# Minibinder mutations against a TusA family sulfurtransferase

The target is a sulfurtransferase TusA family protein from *Megasphaera*.

Target sequence: MNIDNTIDITDVVCPVTYVKVKVELEDMEPGQVLSVRLNSGDALQNVPRSLKNDGHRVFDVTDNEDGTYTILVERGQDD

Starting binder sequence: MSKYLGGLIVIVHMFDVPDEKKARELAKKLAKAVEKGDREKVEEALKEAVENSKDKEKAEKKWEKLKKKLDGGPKNAEELYKVLMDFLNQ

Structure prediction before any mutation:
Amino acid sequence: MNIDNTIDITDVVCPVTYVKVKVELEDMEPGQVLSVRLNSGDALQNVPRSLKNDGHRVFDVTDNEDGTYTILVERGQDD
Amino acid sequence: MSKYLGGLIVIVHMFDVPDEKKARELAKKLAKAVEKGDREKVEEALKEAVENSKDKEKAEKKWEKLKKKLDGGPKNAEELYKVLMDFLNQ
């Protein structure tokens, strides 16, 4: 499995969290994979939901065991 | 610690369980059930998530759709987890 891009959003809070992820995904092609590191709590609750709502696919979630998680996101089709 | 726990916390949050402690507790119960390949206990944990939802009517509809996929016969930990993660993207 290839990760095409990586972003860390542990330094921000919602709603800025998803805005950063969305911008990163907009520079990628459908089918490409983004690795996102995020905090537990609000980000883990809201970012995957927003990704689904925008048509992207979350297919892996890893607990980093330090209060953060890494999720793998497949960029969906436009519209 | 279960390798499924992170994904299952996300699954529980899809049912709009707002309290983070409760969501983590339910995800742990769900992870144990998934590890054992115990579909009945997976269903029990998911119904508990529905009961703890802030929007039970919407959660019940999601449960009905997920139940149909679970009835498709996943038989082990990996198959159960895959069904749940695929549902995340529905």
């Amino acid at each position: 499995m290839n990760i095409d891009n990586t972003i860390d959003i542990t330094d921000v809070v919602c709603p800025v969290t998803y805005v950063k992820v969305k911008v990163e995904l907009e520079d990628m092609e459908p089918g490409q994979v983004l690795s996102v590191r995020l905090n537990s709590g609000d980000a883990l609750q809201n970012v995957p939901r927003s990704l689904k709502n925008d048509g992207h696919r979350v297919f892996d979630v890893t607990d980093n065991e330090d209060g953060t998680y890494t999720i793998l996101v497949e960029r969906g089709q436009d519209d | 610690m279960s390798k499924y726990l992170g994904g299952l916390i996300v699954i529980v949050h899809m049912f709009d369980v707002p309290d983070e402690k409760k969501a983590r507790e339910l995800a742990k119960k769900l992870a144990k059930a998934v590890e054992k390949g115990d579909r009945e206990k997976v269903e029990e944990a998911l119904k508990e998530a529905v009961e703890n939802s802030k929007d039970k009517e919407k959660a019940e509809k999601k449960w009905e759709k997920l139940k149909k996929k679970l009835d498709g016969g996943p038989k082990n930990a990996e198959e159960l987890y895959k069904v749940l993660m695929d549902f995340l993207n529905q």

All structures and binding outcomes described here come from computation, and none has been measured.

## Helix 1, the adjoining loop and helix 2

The first candidate, G7R+P18D, is made from the starting binder, which serves as the parent. Binder Gly7 in helix 1 grazes target Val61, and binder Pro18 in the following loop grazes target Gln45. Predicted affinity decreases. The candidate cannot be placed reliably on the target, so its contacts are unknown. A bulky arginine may crowd Val61, or the loop may miss the rigidity of proline. The parent is kept.

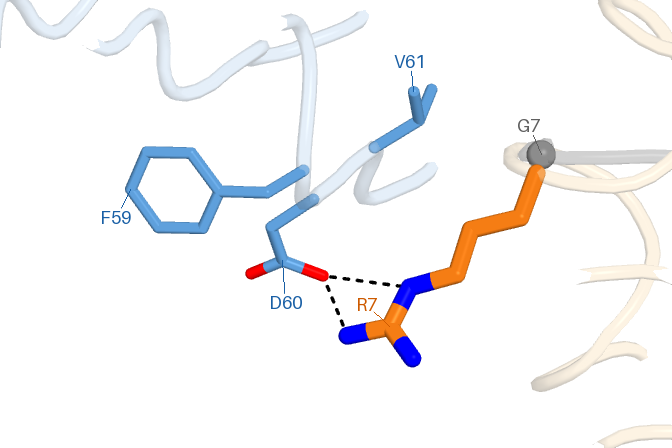
G7R near target Phe59, Asp60 and Val61, with the old side chain in gray, the new one in orange and target residues in blue. Here and below, any dashes link polar atoms that lie close in one sampled model; only those that persist from model to model count as bonds in the text.

V17G+R24H changes loop residue Val17, in slight contact with target Gln45, and Arg24 of helix 2, which has no persistent partner on the target. Predicted affinity is essentially unchanged, and the parent stays. Gly17 makes no stable contact, while His24 brushes target Tyr69. Neither original side chain seems essential at this stage.

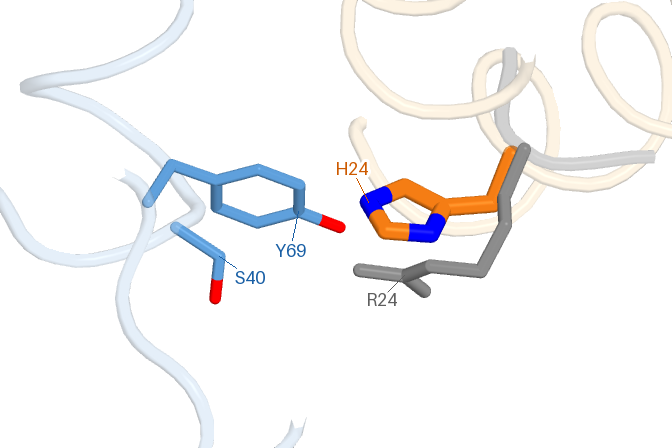
R24H with target Ser40 and Tyr69.

R24P+Q90D replaces the same arginine along with the binder's terminal Gln90, which lightly contacts target Lys52. The pair is predicted to destabilize the complex and is dropped. No dependable binding mode emerges. Proline lacks the backbone NH needed for helical hydrogen bonding and could distort helix 2, although Asp90 may also contribute.

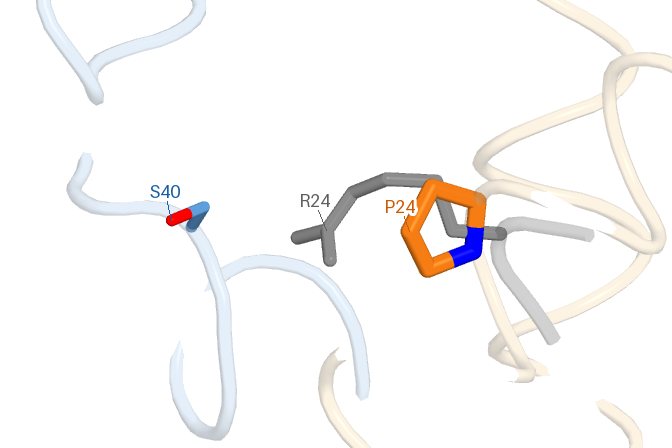
R24P with target Ser40.

## Helix 5 and contacts on helices 1 and 2

M85S alters a helix 5 methionine that rests lightly along the target strand from Val58 through Phe59 and Asp60 to Val61. Predicted affinity decreases with this mutation alone, so Met85 is retained. The candidate's position on the target is uncertain. Short, polar serine probably cannot cover the strand as a long, flexible, nonpolar side chain does.

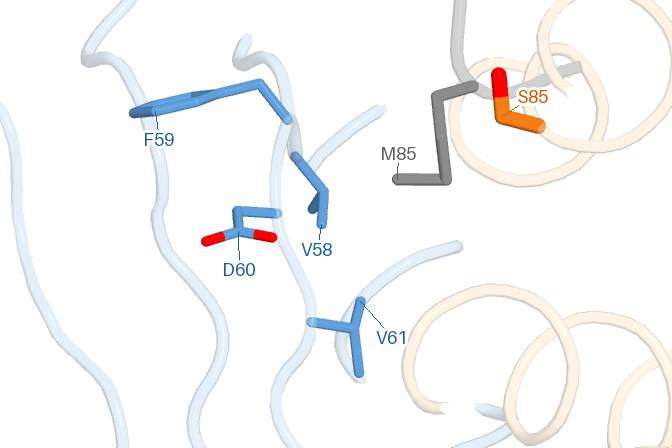
M85S with target Val58, Phe59, Asp60 and Val61.

V17I+M85Q changes that methionine again, together with Val17 at the edge of target Gln45. This candidate is predicted to destabilize the complex and is set aside, with no reliable docked structure. Glutamine has roughly methionine's length but a polar tip. Taken with the serine result, this suggests that position 85 needs nonpolar character as well as reach, though Ile17 is not tested separately.

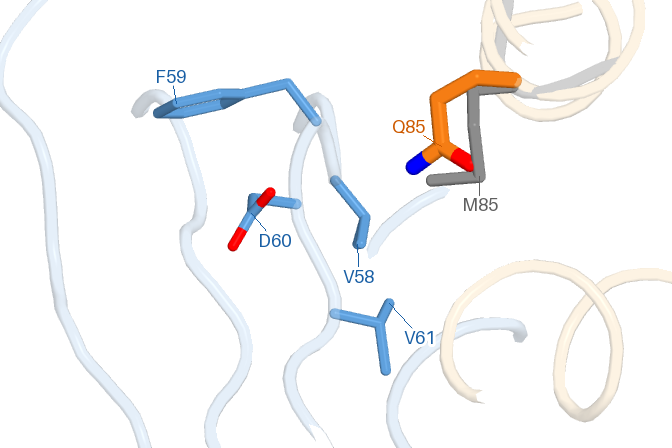
M85Q overlaid on the parent's pose, with target Val58, Phe59, Asp60 and Val61.

In L8I+E20S, Leu8 of helix 1 has no lasting target contact, whereas Glu20 of helix 2 hydrogen bonds to the backbone of target Gly41. Predicted affinity decreases, and the parent stands. The new contacts cannot be established. Serine may be too short to reach the target loop, and β-branched isoleucine may fit helix 1 less well than leucine.

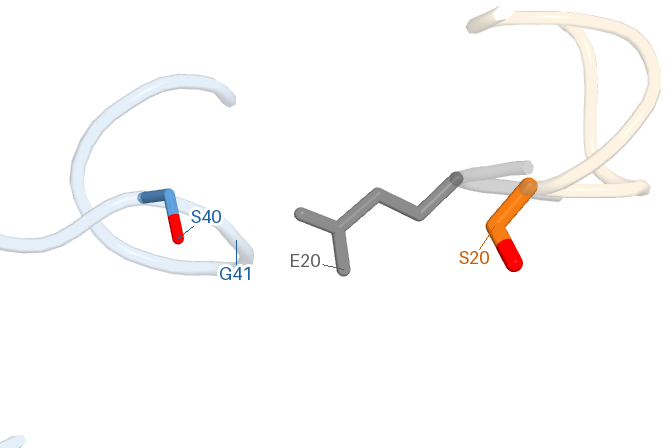
E20S overlaid on the parent's pose, with target Ser40 and Gly41.

G7I+N89K enlarges Gly7, beside target Val61, and replaces Asn89 of helix 5, which lies against target Arg57 and hydrogen bonds to the Val58 backbone. The mutations are predicted to destabilize the complex and are discarded. How the candidate would dock is unclear. Lysine would exchange a compact amide for a positive charge next to Arg57, and isoleucine could crowd position 7.

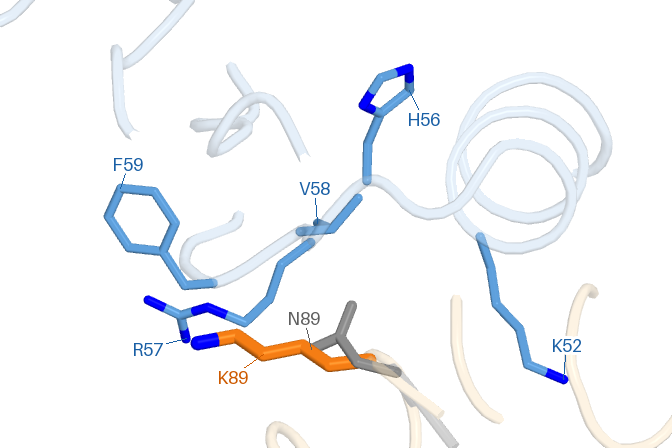
N89K overlaid on the parent's pose, with target Lys52, His56, Arg57, Val58 and Phe59.

V17Q+Q90Y changes two peripheral residues, Val17 near target Gln45 and Gln90 near target Lys52. Predicted affinity decreases, leaving the parent in place. The binding mode is unresolved, and the weak original contacts do not explain the loss.

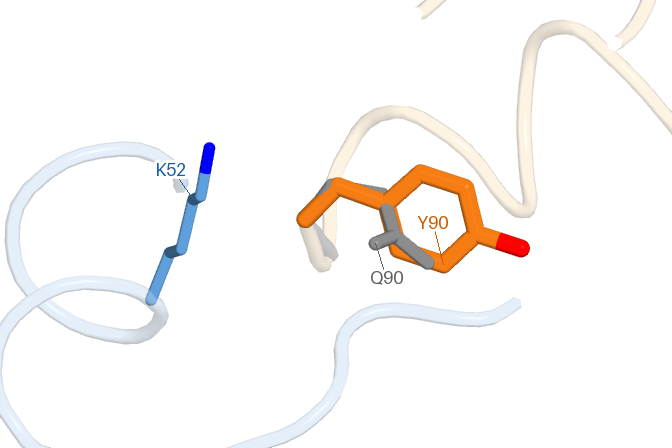
Q90Y with target Lys52.

## Helix 1 and positions outside the interface

V10I adds a methylene group to a helix 1 valine that nestles among target Leu44, Pro48 and Val61. The mutation is predicted to destabilize the complex and is not kept. No well-defined complex results. Because isoleucine is also nonpolar and β-branched, the likely problem is size: this hydrophobic site seems to have little room beyond valine.

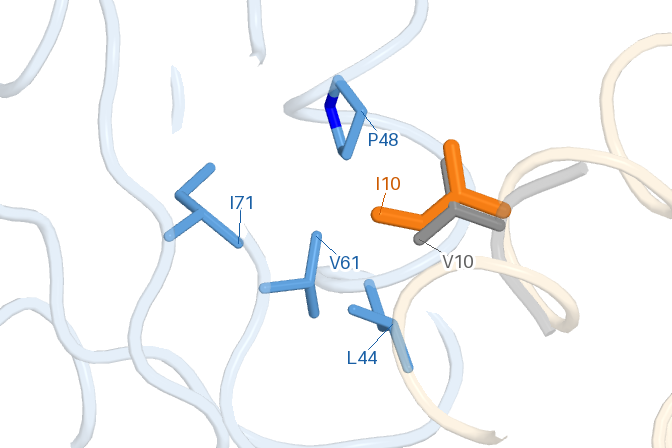
V10I with target Leu44, Pro48, Val61 and Ile71.

K21E+K36S replaces two lysines of helix 2, neither in regular contact with the target. Predicted affinity increases, and this candidate becomes the parent. Glu21 and Ser36 also lack stable target contacts, so direct interactions do not explain the gain. The binder's more negative net charge might help it sit near basic target residues, or the effect may lie within its own fold.

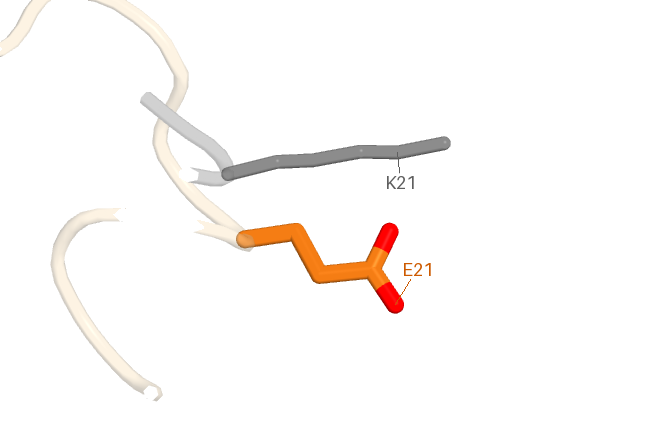
K21E, with no target residue close enough to be drawn.

M1F+I9G changes the binder's first residue, which has no steady partner on the target, and Ile9 of helix 1, which sits against target Leu44 and Tyr69. Predicted affinity decreases sharply, and both mutations are dropped. The candidate has no trustworthy placement. Glycine removes the hydrophobic side chain and tends to loosen helices, making I9G the more plausible cause, though it is not isolated.

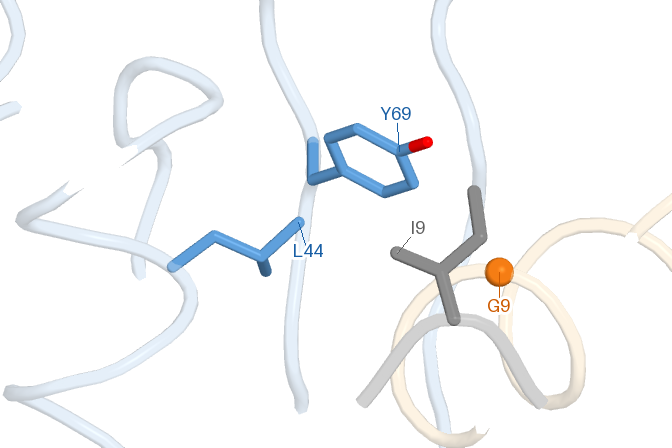
I9G with target Leu44 and Tyr69.

D16N+N89R alters loop residue Asp16, which forms a salt bridge with target Arg49, and Asn89, the partner of target Arg57 and the Val58 backbone. The pair is predicted to destabilize the complex severely and is rejected. Its interface cannot be defined. Asparagine lacks the charge for the salt bridge, while Arg89, like Lys89 earlier, would bring a long cation up to Arg57. Either could account for the loss.

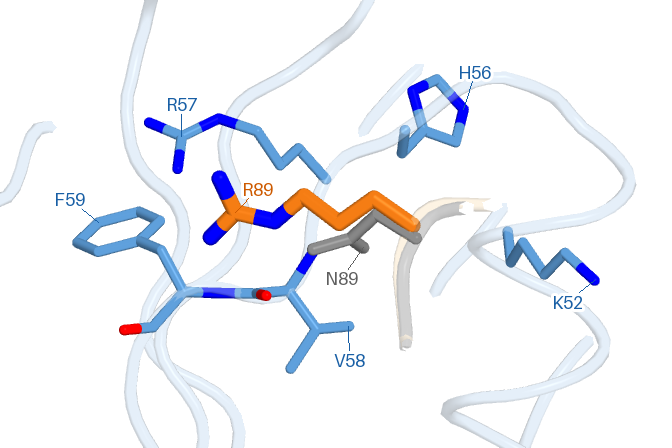
N89R overlaid on the parent's pose, with target Lys52, His56, Arg57, Val58 and Phe59.

G72E adds a side chain in helix 4, where the glycine makes no sustained target contact. Predicted affinity stays about level, and the parent is unchanged. Glu72 does not engage the target either, and the result suggests that extra negative charge is not beneficial everywhere.

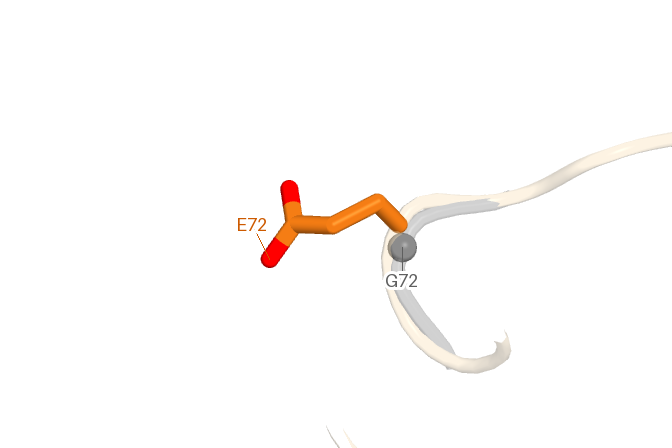
G72E, with no target residue close enough to be drawn.

## The Val58 contact and the supporting helices

W63L+L88I changes binder Trp63 in helix 4, which does not engage the target, and Leu88 in helix 5, which leans on target Val58. Predicted affinity increases greatly, and the candidate becomes the parent. Leu63 remains outside the interface, Ile88 keeps the Val58 contact, and binder Met85 now presses against target Asp60. Moving the branch point closer to the backbone at position 88 may seat helix 5 better on the strand, but removing the bulky tryptophan could also adjust the fold.

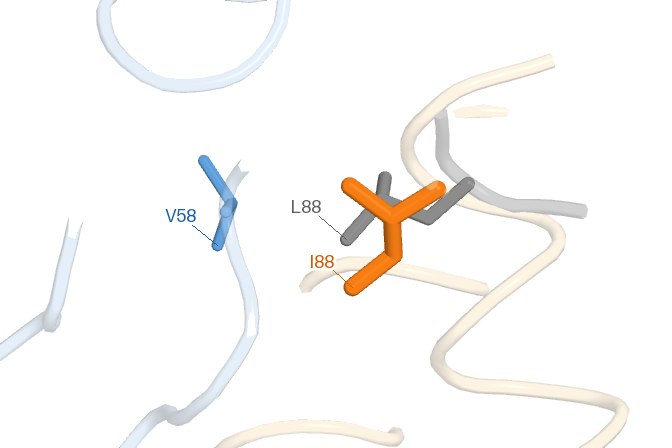
L88I with target Val58.

D16G+L80I replaces Asp16, whose salt bridge with target Arg49 no longer persists in this parent, and Leu80 of helix 5, which also lacks a target partner. The pair is predicted to stabilize the complex and is carried forward. Neither new residue makes a lasting target contact, and a backbone hydrogen bond between binder Gln90 and target Lys52 disappears. The contacts thus leave the gain unexplained. Glycine may relax the loop, or Ile80 may improve internal packing.

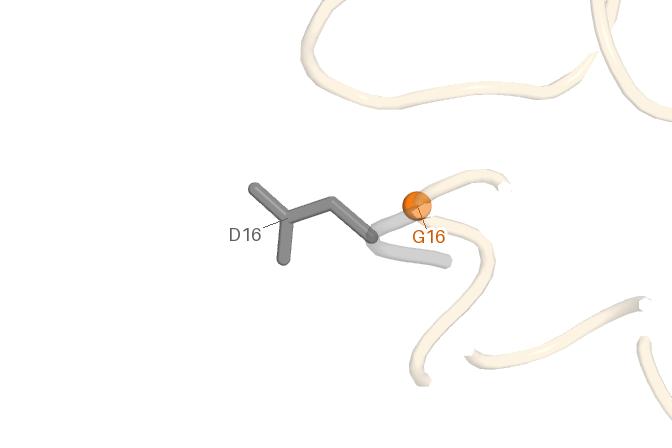
D16G, with no target residue close enough to be drawn.

V10T+R24A changes Val10, among target Leu44, Pro48 and Val61, and Arg24, which by now forms a salt bridge with target Asp63 and a hydrogen bond with target Tyr69. A large decrease in affinity is predicted, so the parent is kept. The candidate's docking is indeterminate. Threonine matches valine's shape but brings a hydroxyl to a nonpolar site, and alanine can make neither of the arginine's polar interactions.

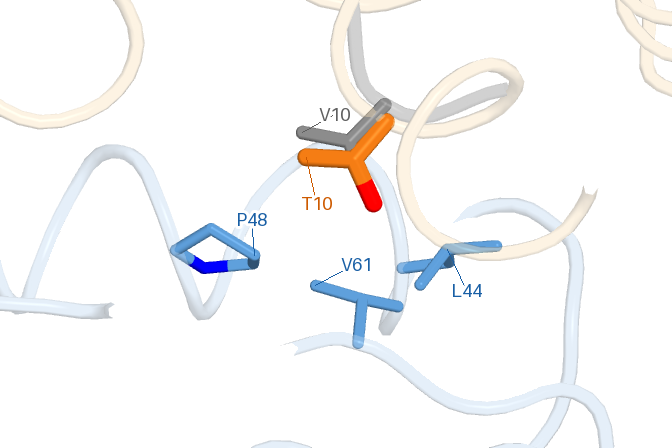
V10T with target Leu44, Pro48 and Val61.

In L5I+I88K, Leu5 of helix 1 skims target Asp63, and Ile88 lies in light contact with target Lys52 and Val58. The mutations are predicted to destabilize the complex strongly and are discarded. No convincing bound arrangement is found. Lysine would put a charge against nonpolar Val58 and near the like charge of Lys52, although a contribution from Ile5 cannot be excluded.

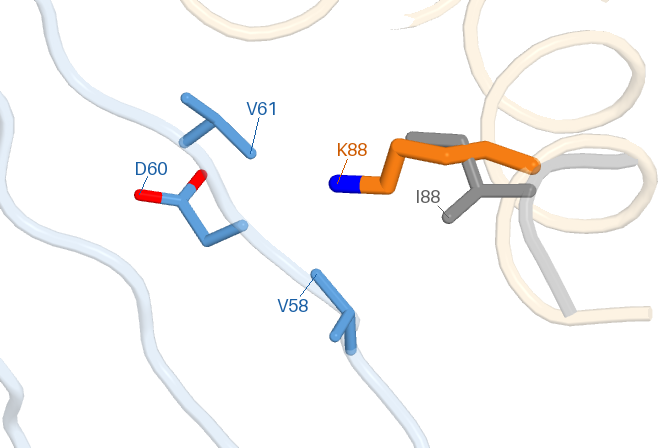
I88K overlaid on the parent's pose, with target Val58, Asp60 and Val61.

L84F places an aromatic ring in helix 5, at a position with no consistent target contact. Predicted affinity increases, and Phe84 enters the parent. It makes no stable target contact itself, but the backbone hydrogen bond between Gln90 and target Lys52 returns. The larger side chain may brace helix 5 within the binder and so position the chain's end.

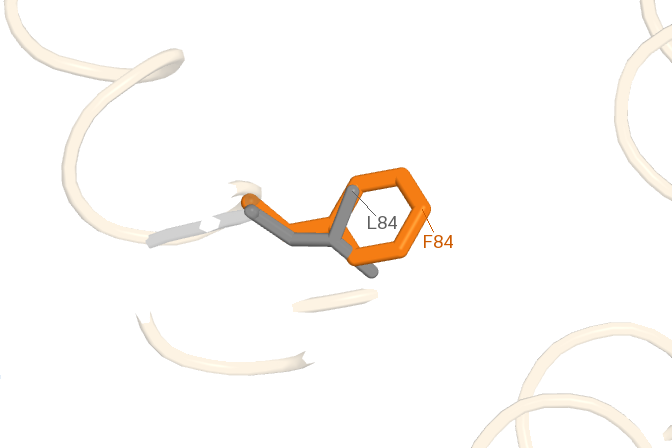
L84F, with no target residue close enough to be drawn.

G16D+I88L restores two starting residues, replacing Gly16, which has no steady target partner, and Ile88, which rests on target Val58. Predicted affinity decreases steeply, and the parent is retained. Asp16 regains no lasting salt bridge. Leu88 still meets Val58, but Met85 loses its packing with target Asp60, and Asn89 its packing with target Val58. The Met85 contact arrived alongside Ile88 and leaves with it, which suggests that isoleucine helps align helix 5, though neither candidate changes position 88 alone.

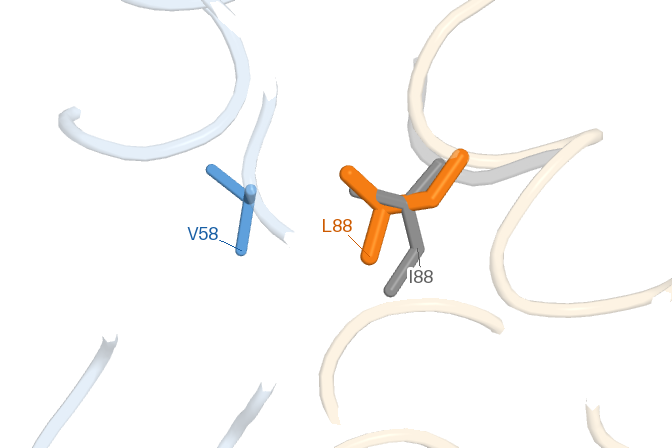
I88L with target Val58.

## The interface as a whole

The best design carries D16G+K21E+K36S+W63L+L80I+L84F+L88I. Its predicted affinity is far higher than that of the starting binder, and its interface is modelled with confidence.

Final binder sequence: MSKYLGGLIVIVHMFGVPDEEKARELAKKLAKAVESGDREKVEEALKEAVENSKDKEKAEKKLEKLKKKLDGGPKNAEEIYKVFMDFINQ

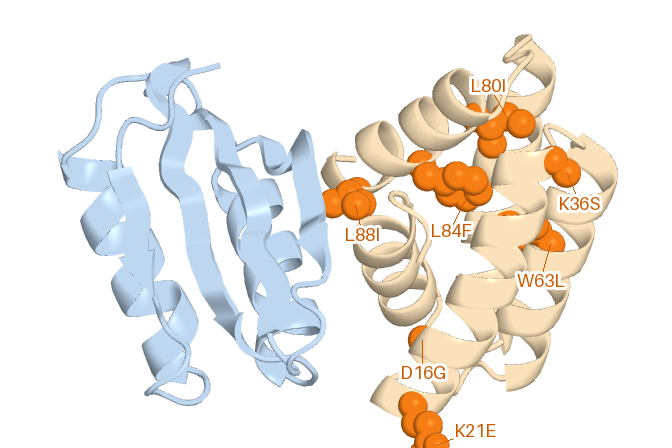
The final complex, with the target in pale blue, the binder in pale orange and side chains that differ from the start as orange spheres.

The predictions favor a close nonpolar fit from helix 1. Binder Val10 lies among target Leu44, Pro48 and Val61, flanked by Ile9 on target Tyr69 and His13 on target Leu44 and Gln45. Nearby polar contacts add to this patch: binder Pro18 makes a backbone hydrogen bond with target Gln45, Glu20 meets target Ser40 and hydrogen bonds to Tyr69, and Arg24 engages target Asp63 and Tyr69. Long, charged side chains appear to suit positions 20 and 24 in this design.

Along the target strand, the predictions favor a long nonpolar Met85 over target Phe59 and Asp60, a β-branched Ile88 on target Val58, and the compact amide of Asn89 beside target Arg57 and the Val58 backbone. Binder Gln90 adds a backbone hydrogen bond with target Lys52. Of the retained mutations, only L88I contacts the target steadily, so supporting positions such as Phe84 also deserve attention.

The clearest changes to avoid are enlarging Val10 and making position 85 small and polar. Paired mutations argue more tentatively against bulk at 7, glycine at 9, polarity at 10, a short side chain at 20, proline or alanine at 24, and positive charge at 88 or 89.